The target is the Death on curing protein from Clostridiaceae. The site is a mostly helical surface near its C-terminus, bordered by loops, and the binder is a nanobody (VHH) of 115 residues.

Target sequence: MKMISLEVLMYIHNQTISKHGGKEGVNNMSLIESALETPFLTFAGEDLNKTIEDKISALTYSLINNHGFRDGNKRVGTIVMGVLCKMNKINLKFSQAELIEFGLNVANGSFSKDDIKQWILSHSI

Starting nanobody sequence: QLQLVESGGGLVQAGGSMRLSCAASRNIDYLYVGWHRQAPGKQRELVAKIIIKTGSYADSVKGRFTISRDNTKNTVYLQMNSLKVEDTAVYYCAAGRGSEDWDYWGQGTQVTVSS

Residues are numbered sequentially along each chain, without an antibody numbering scheme. All structures and effects on binding are computed, not measured. Each trial makes a substitution in the parent sequence, meaning the best design so far, and is compared with it.

Trial 1 makes Y30L in CDR1, which is predicted to strengthen binding greatly. With tyrosine here, the nanobody cannot be placed reliably on the target. With leucine, it settles into a pose in which L30 rests against target L121 and S122 and hydrogen bonds to S122 through its backbone. A compact aliphatic side chain probably fits this stretch of helix better than a bulky phenol ring. Y30L is carried forward.

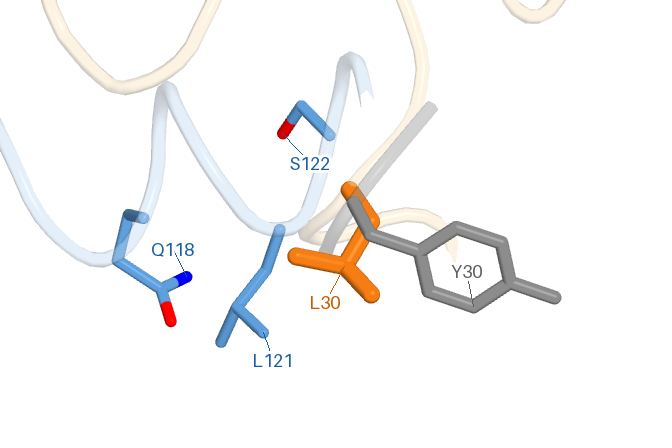
Y30L beside target Q118, L121 and S122, with the old side chain in gray, the new one in orange and target residues in blue. Each close-up shows one of several predicted models, with close polar atoms joined by dashes; some don't hold up in repeat predictions, and the text doesn't count them.

In trial 2, T54A in CDR2 is computed to be favorable. T54 hydrogen bonds to target N105 and lies against both N105 and F111, whereas alanine keeps only the F111 contact. Binder K53 also loses its hydrogen bond to the backbone of target S110. These losses do not explain the gain, though a smaller side chain may sit more easily beside the aromatic ring. T54A joins the parent sequence.

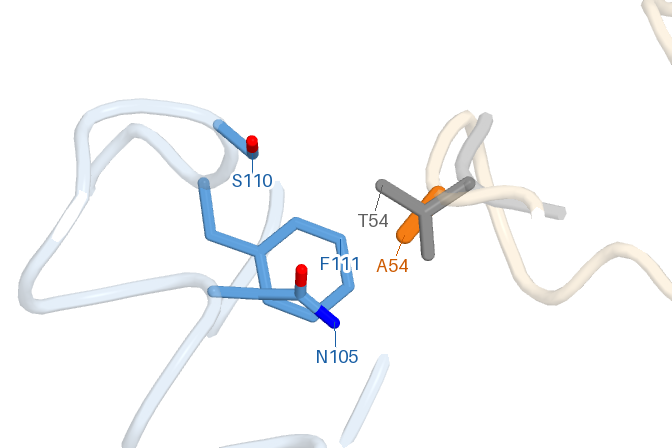
T54A with target N105, S110 and F111.

Trial 3, D103A in CDR3, is predicted to be tolerated, with essentially no change in binding. Neither aspartate nor alanine makes a lasting contact with the target, so the charge removed here appears to matter little to the interface. The parent sequence keeps D103.

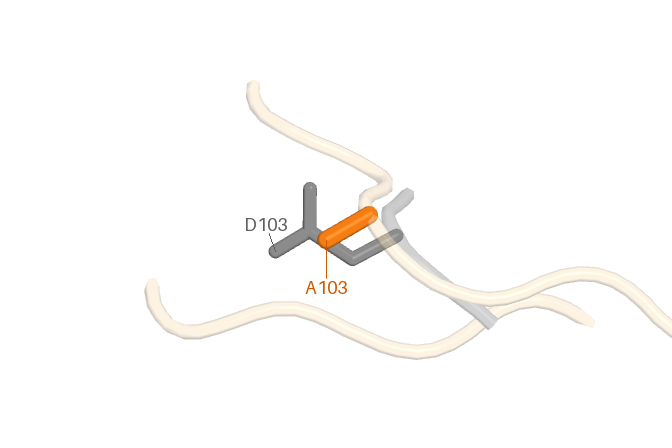
D103A, with no target residue near enough to be drawn.

I51V in CDR2, trial 4, is expected to reduce affinity. Isoleucine grazes target F111, W119 and S122, while valine, one carbon smaller, grazes only F111. Although these contacts are light, the extra carbon may help fill the edge of the aromatic patch or support the shape of CDR2. I51 stays.

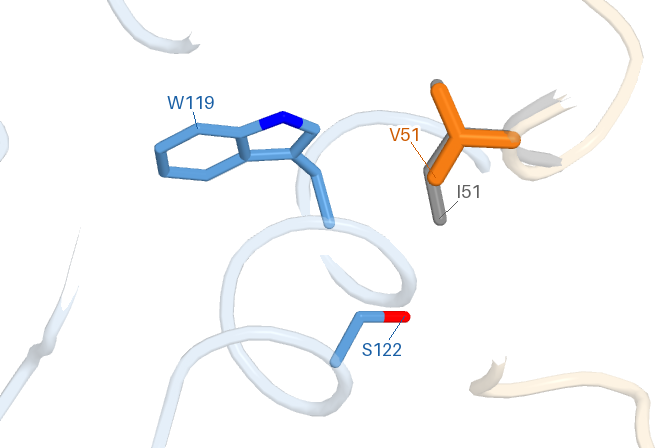
I51V near target W119 and S122.

Trial 5 changes the next CDR2 residue with I52Q and is predicted to be highly damaging. I52 nestles among target F111, D115, Q118 and W119, and the glutamine variant has no dependable pose. The likely cause is that a polar amide is a poor replacement for a branched hydrocarbon between two aromatic side chains. The substitution is dropped.

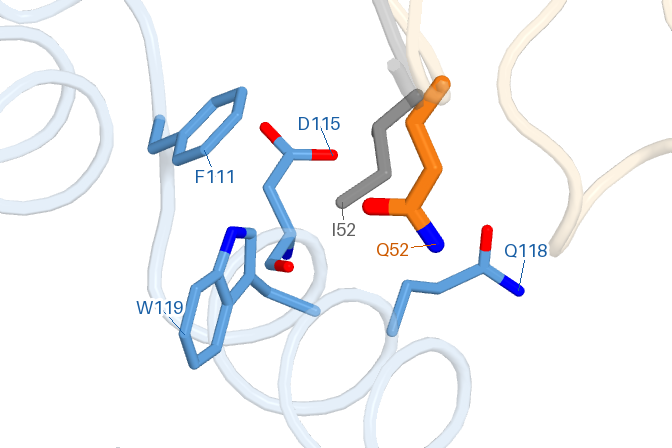
I52Q laid onto the earlier design's pose, with target F111, D115, Q118 and W119.

With R97K in CDR3, trial 6 leaves predicted affinity about where it was. Arginine hydrogen bonds to the backbone of target S124, whereas lysine only brushes S122 and S124. That bond seems to add little, perhaps because water competes for it near the end of the target chain. R97 remains.

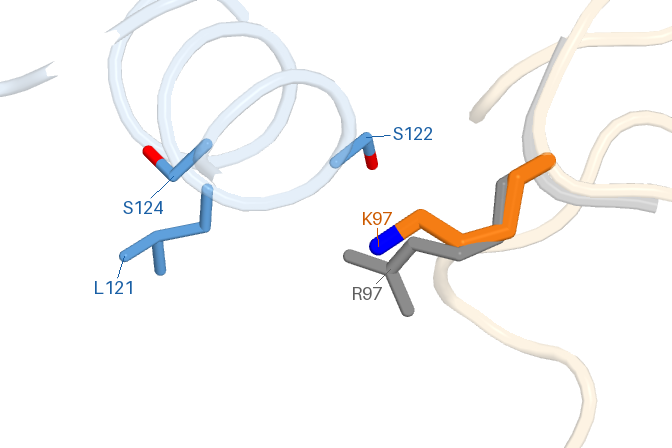
R97K alongside target L121, S122 and S124.

Trial 7 introduces Y32H in CDR1 and is computed to be strongly unfavorable. Y32 lies against target E98 and H123 and hydrogen bonds to H123. With histidine, the placement of the nanobody becomes uncertain. Histidine is also aromatic and can form hydrogen bonds, but it may be too short to make the same contacts. Y32 is retained.

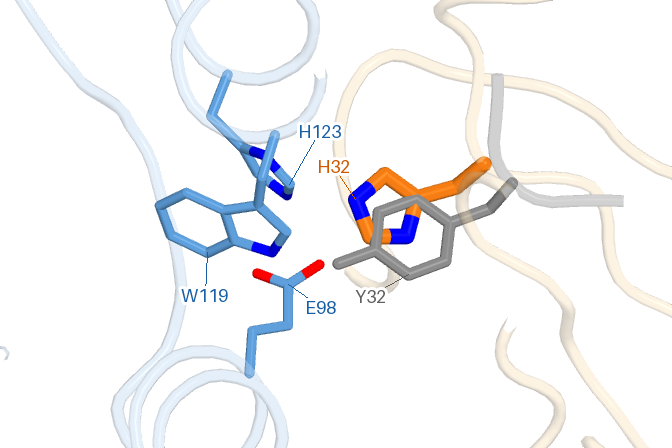
Y32H with target E98, W119 and H123.

At the same position, trial 8 makes Y32K, which is predicted to weaken binding sharply. Again no reliable pose replaces the one in which tyrosine meets target E98 and H123. Lysine has reach and could in principle pair with the glutamate, so the result suggests that a flexible positive chain cannot stand in for the flat ring and its hydroxyl. The parent sequence is unchanged.

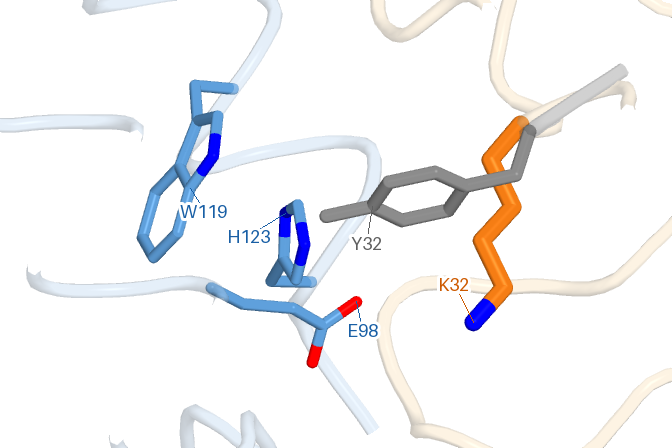
Y32K with target E98, W119 and H123.

Trial 9, S99K in CDR3, is expected to reduce affinity substantially. Serine sits against target E98 and hydrogen bonds to it through both side chain and backbone. Lysine keeps only the backbone bond and lies along target K93 and F94, while binder K53 gains a hydrogen bond to the target S110 backbone and contact with F111. Lysine may gain too little to offset losing the serine bond and bringing a positive charge toward K93. It is not kept.

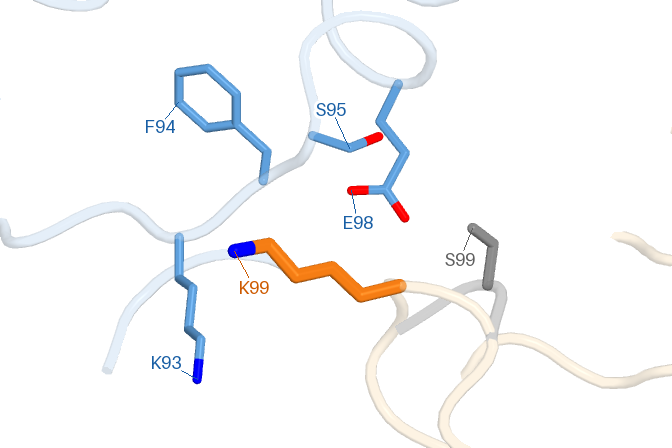
S99K, with the old binder laid onto the new pose, beside target K93, F94, S95 and E98.

Trial 10, S99R, is predicted to be advantageous. Like lysine, arginine gives up serine's side-chain bond to target E98, keeps the backbone bond and lies along target K93 and F94. It also hydrogen bonds to the K93 backbone, despite the closeness of the two positive charges. Elsewhere, binder K53 gains the same contacts as in trial 9, binder R97 adds a hydrogen bond to the target L121 backbone, and binder K49 loses a salt bridge with target E101.

The K53 contacts appear with both substitutions, so they cannot explain the difference. More plausibly, arginine's guanidinium group, with its spread-out charge and several donors, engages the loop backbone in a way lysine does not. S99R enters the parent sequence.

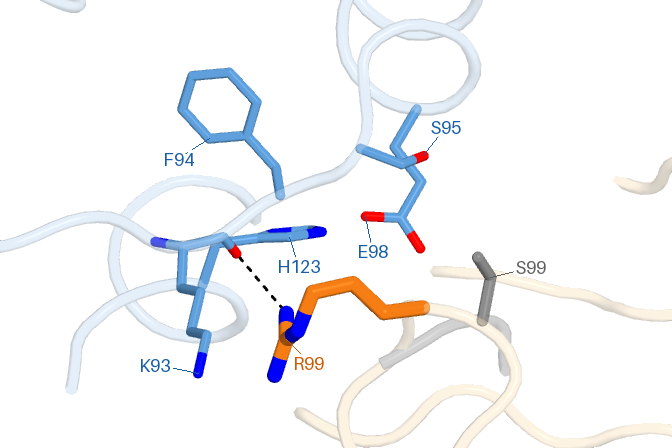
S99R, with the old binder laid onto the new pose, beside target K93, F94, S95, E98 and H123.

In trial 11, S56A in CDR2 is computed to be unfavorable. Serine makes only glancing contact with target E101, and alanine has no persistent target contact. A hydroxyl may suit this polar edge, though so faint a contact is a thin explanation. S56 stays.

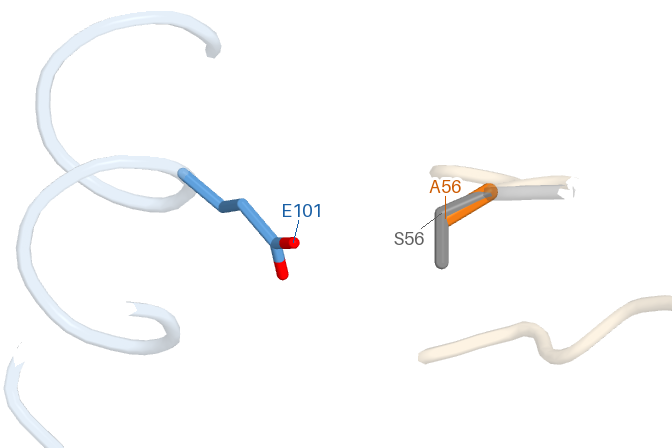
S56A near target E101.

Trial 12 reverses a charge in CDR1 with D29R and is predicted to weaken binding. The backbone of D29 hydrogen bonds to target Q118, whereas arginine merely skims that residue. Because the lost bond belongs to the main chain, the longer, positive side chain may act by shifting the loop. D29 is retained.

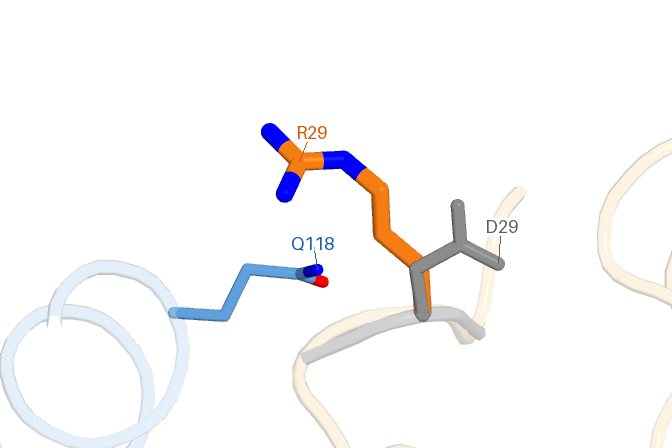
D29R next to target Q118.

G98S in CDR3, trial 13, is predicted to be severely damaging. Glycine scarcely meets target E98, yet the serine variant cannot be positioned with any certainty. Direct contact does not account for this. The loop may need a backbone conformation that favors glycine, or may have no room for a side chain. G98 remains.

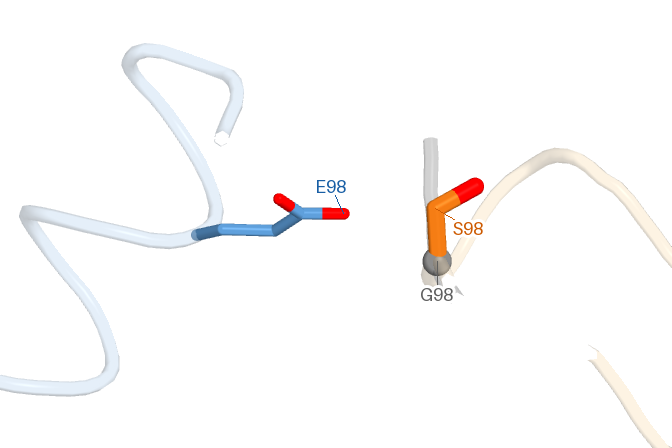
G98S next to target E98.

Trial 14 repeats R97K, now with R99 nearby in CDR3, and is again predicted to be tolerated, with no clear gain or loss. In this parent sequence, R97 hydrogen bonds to the backbones of target L121, S122 and S124, while lysine makes only light contact with S122. Those bonds appear dispensable, at least when the positive charge is preserved. The substitution is not adopted.

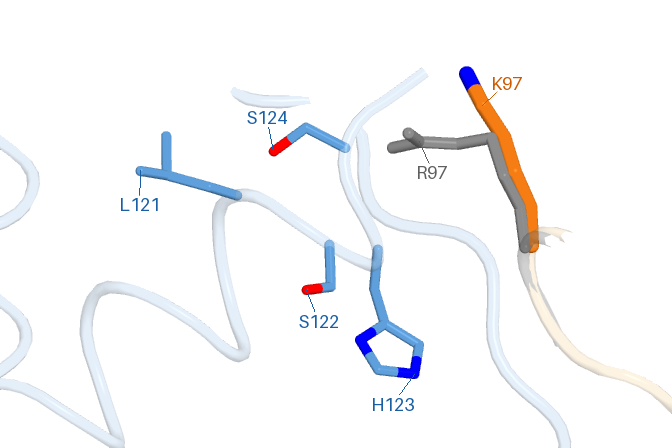
R97K alongside target L121, S122, H123 and S124.

Trial 15 makes L30Q in CDR1, which is expected to reduce affinity greatly. Leucine fits against target Q118, L121 and S122, with its backbone bonded to S122, and glutamine leaves the nanobody without a trustworthy pose. The two side chains are similar in size, so together with trial 1 this suggests a need for both nonpolar character and compact shape. L30 stays.

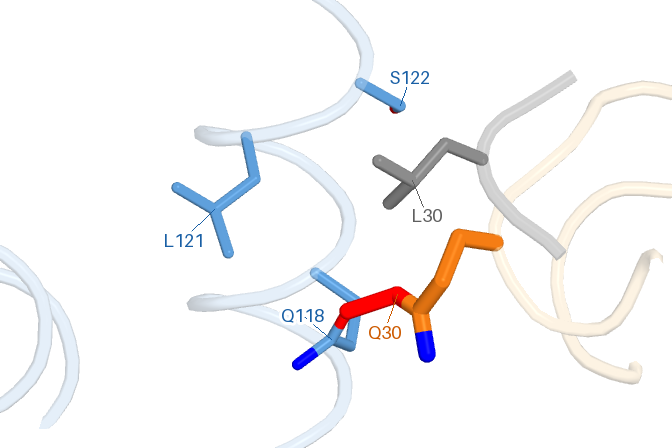
L30Q with target Q118, L121 and S122.

In trial 16, Y32N in CDR1 is computed to be unfavorable. The nanobody adopts a different pose: in place of tyrosine's contacts with target E98 and H123, asparagine hydrogen bonds to the backbones of target M3 and I4 and rests against S5. The small amide presumably cannot hold the original arrangement, and the new one does not make up for it. The substitution is discarded.

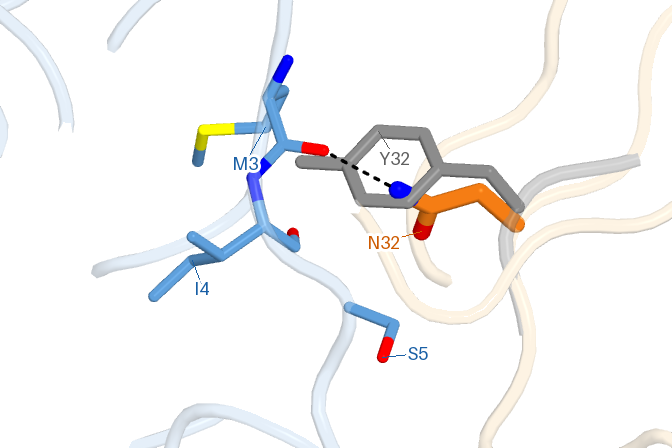
Y32N, with the old binder laid onto the new pose, beside target M3, I4 and S5.

The best design overall is that of trial 10, which carries Y30L+T54A+S99R. It is predicted to bind far more strongly than the starting nanobody, and its interface is modelled with moderate confidence.

Final sequence: QLQLVESGGGLVQAGGSMRLSCAASRNIDLLYVGWHRQAPGKQRELVAKIIIKAGSYADSVKGRFTISRDNTKNTVYLQMNSLKVEDTAVYYCAAGRGREDWDYWGQGTQVTVSS

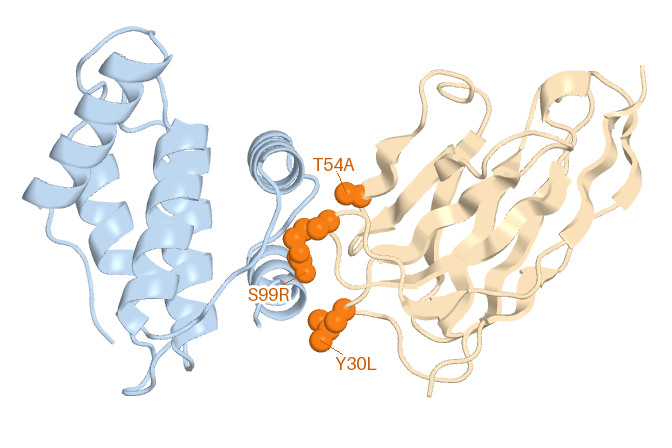
The whole final complex, with the target in pale blue, the binder in pale orange and the side chains changed by Y30L+T54A+S99R as orange spheres.

Against this target, the predictions favor an interface carried by binder positions 30, 32 and 52. They call for a compact hydrophobic residue such as leucine at 30, against target Q118, L121 and S122; tyrosine at 32, against target E98 and H123; and a branched hydrophobic residue such as isoleucine at 52, by target F111 and W119. Alanine is preferred to threonine at binder position 54. In CDR3, they favor glycine at 98 and arginine at 99, which reaches the backbone of target K93.

The predictions argue against polar amides at binder positions 30 and 52, tyrosine at 30, histidine, lysine or asparagine at 32, serine at 98 and lysine at 99. Binder D29, I51 and S56 are better kept than given the replacements tried, while R97K and D103A make little difference. Arginine and lysine are computed to be interchangeable at 97 and far apart at 99, so even a conservative substitution has to be judged by its surroundings.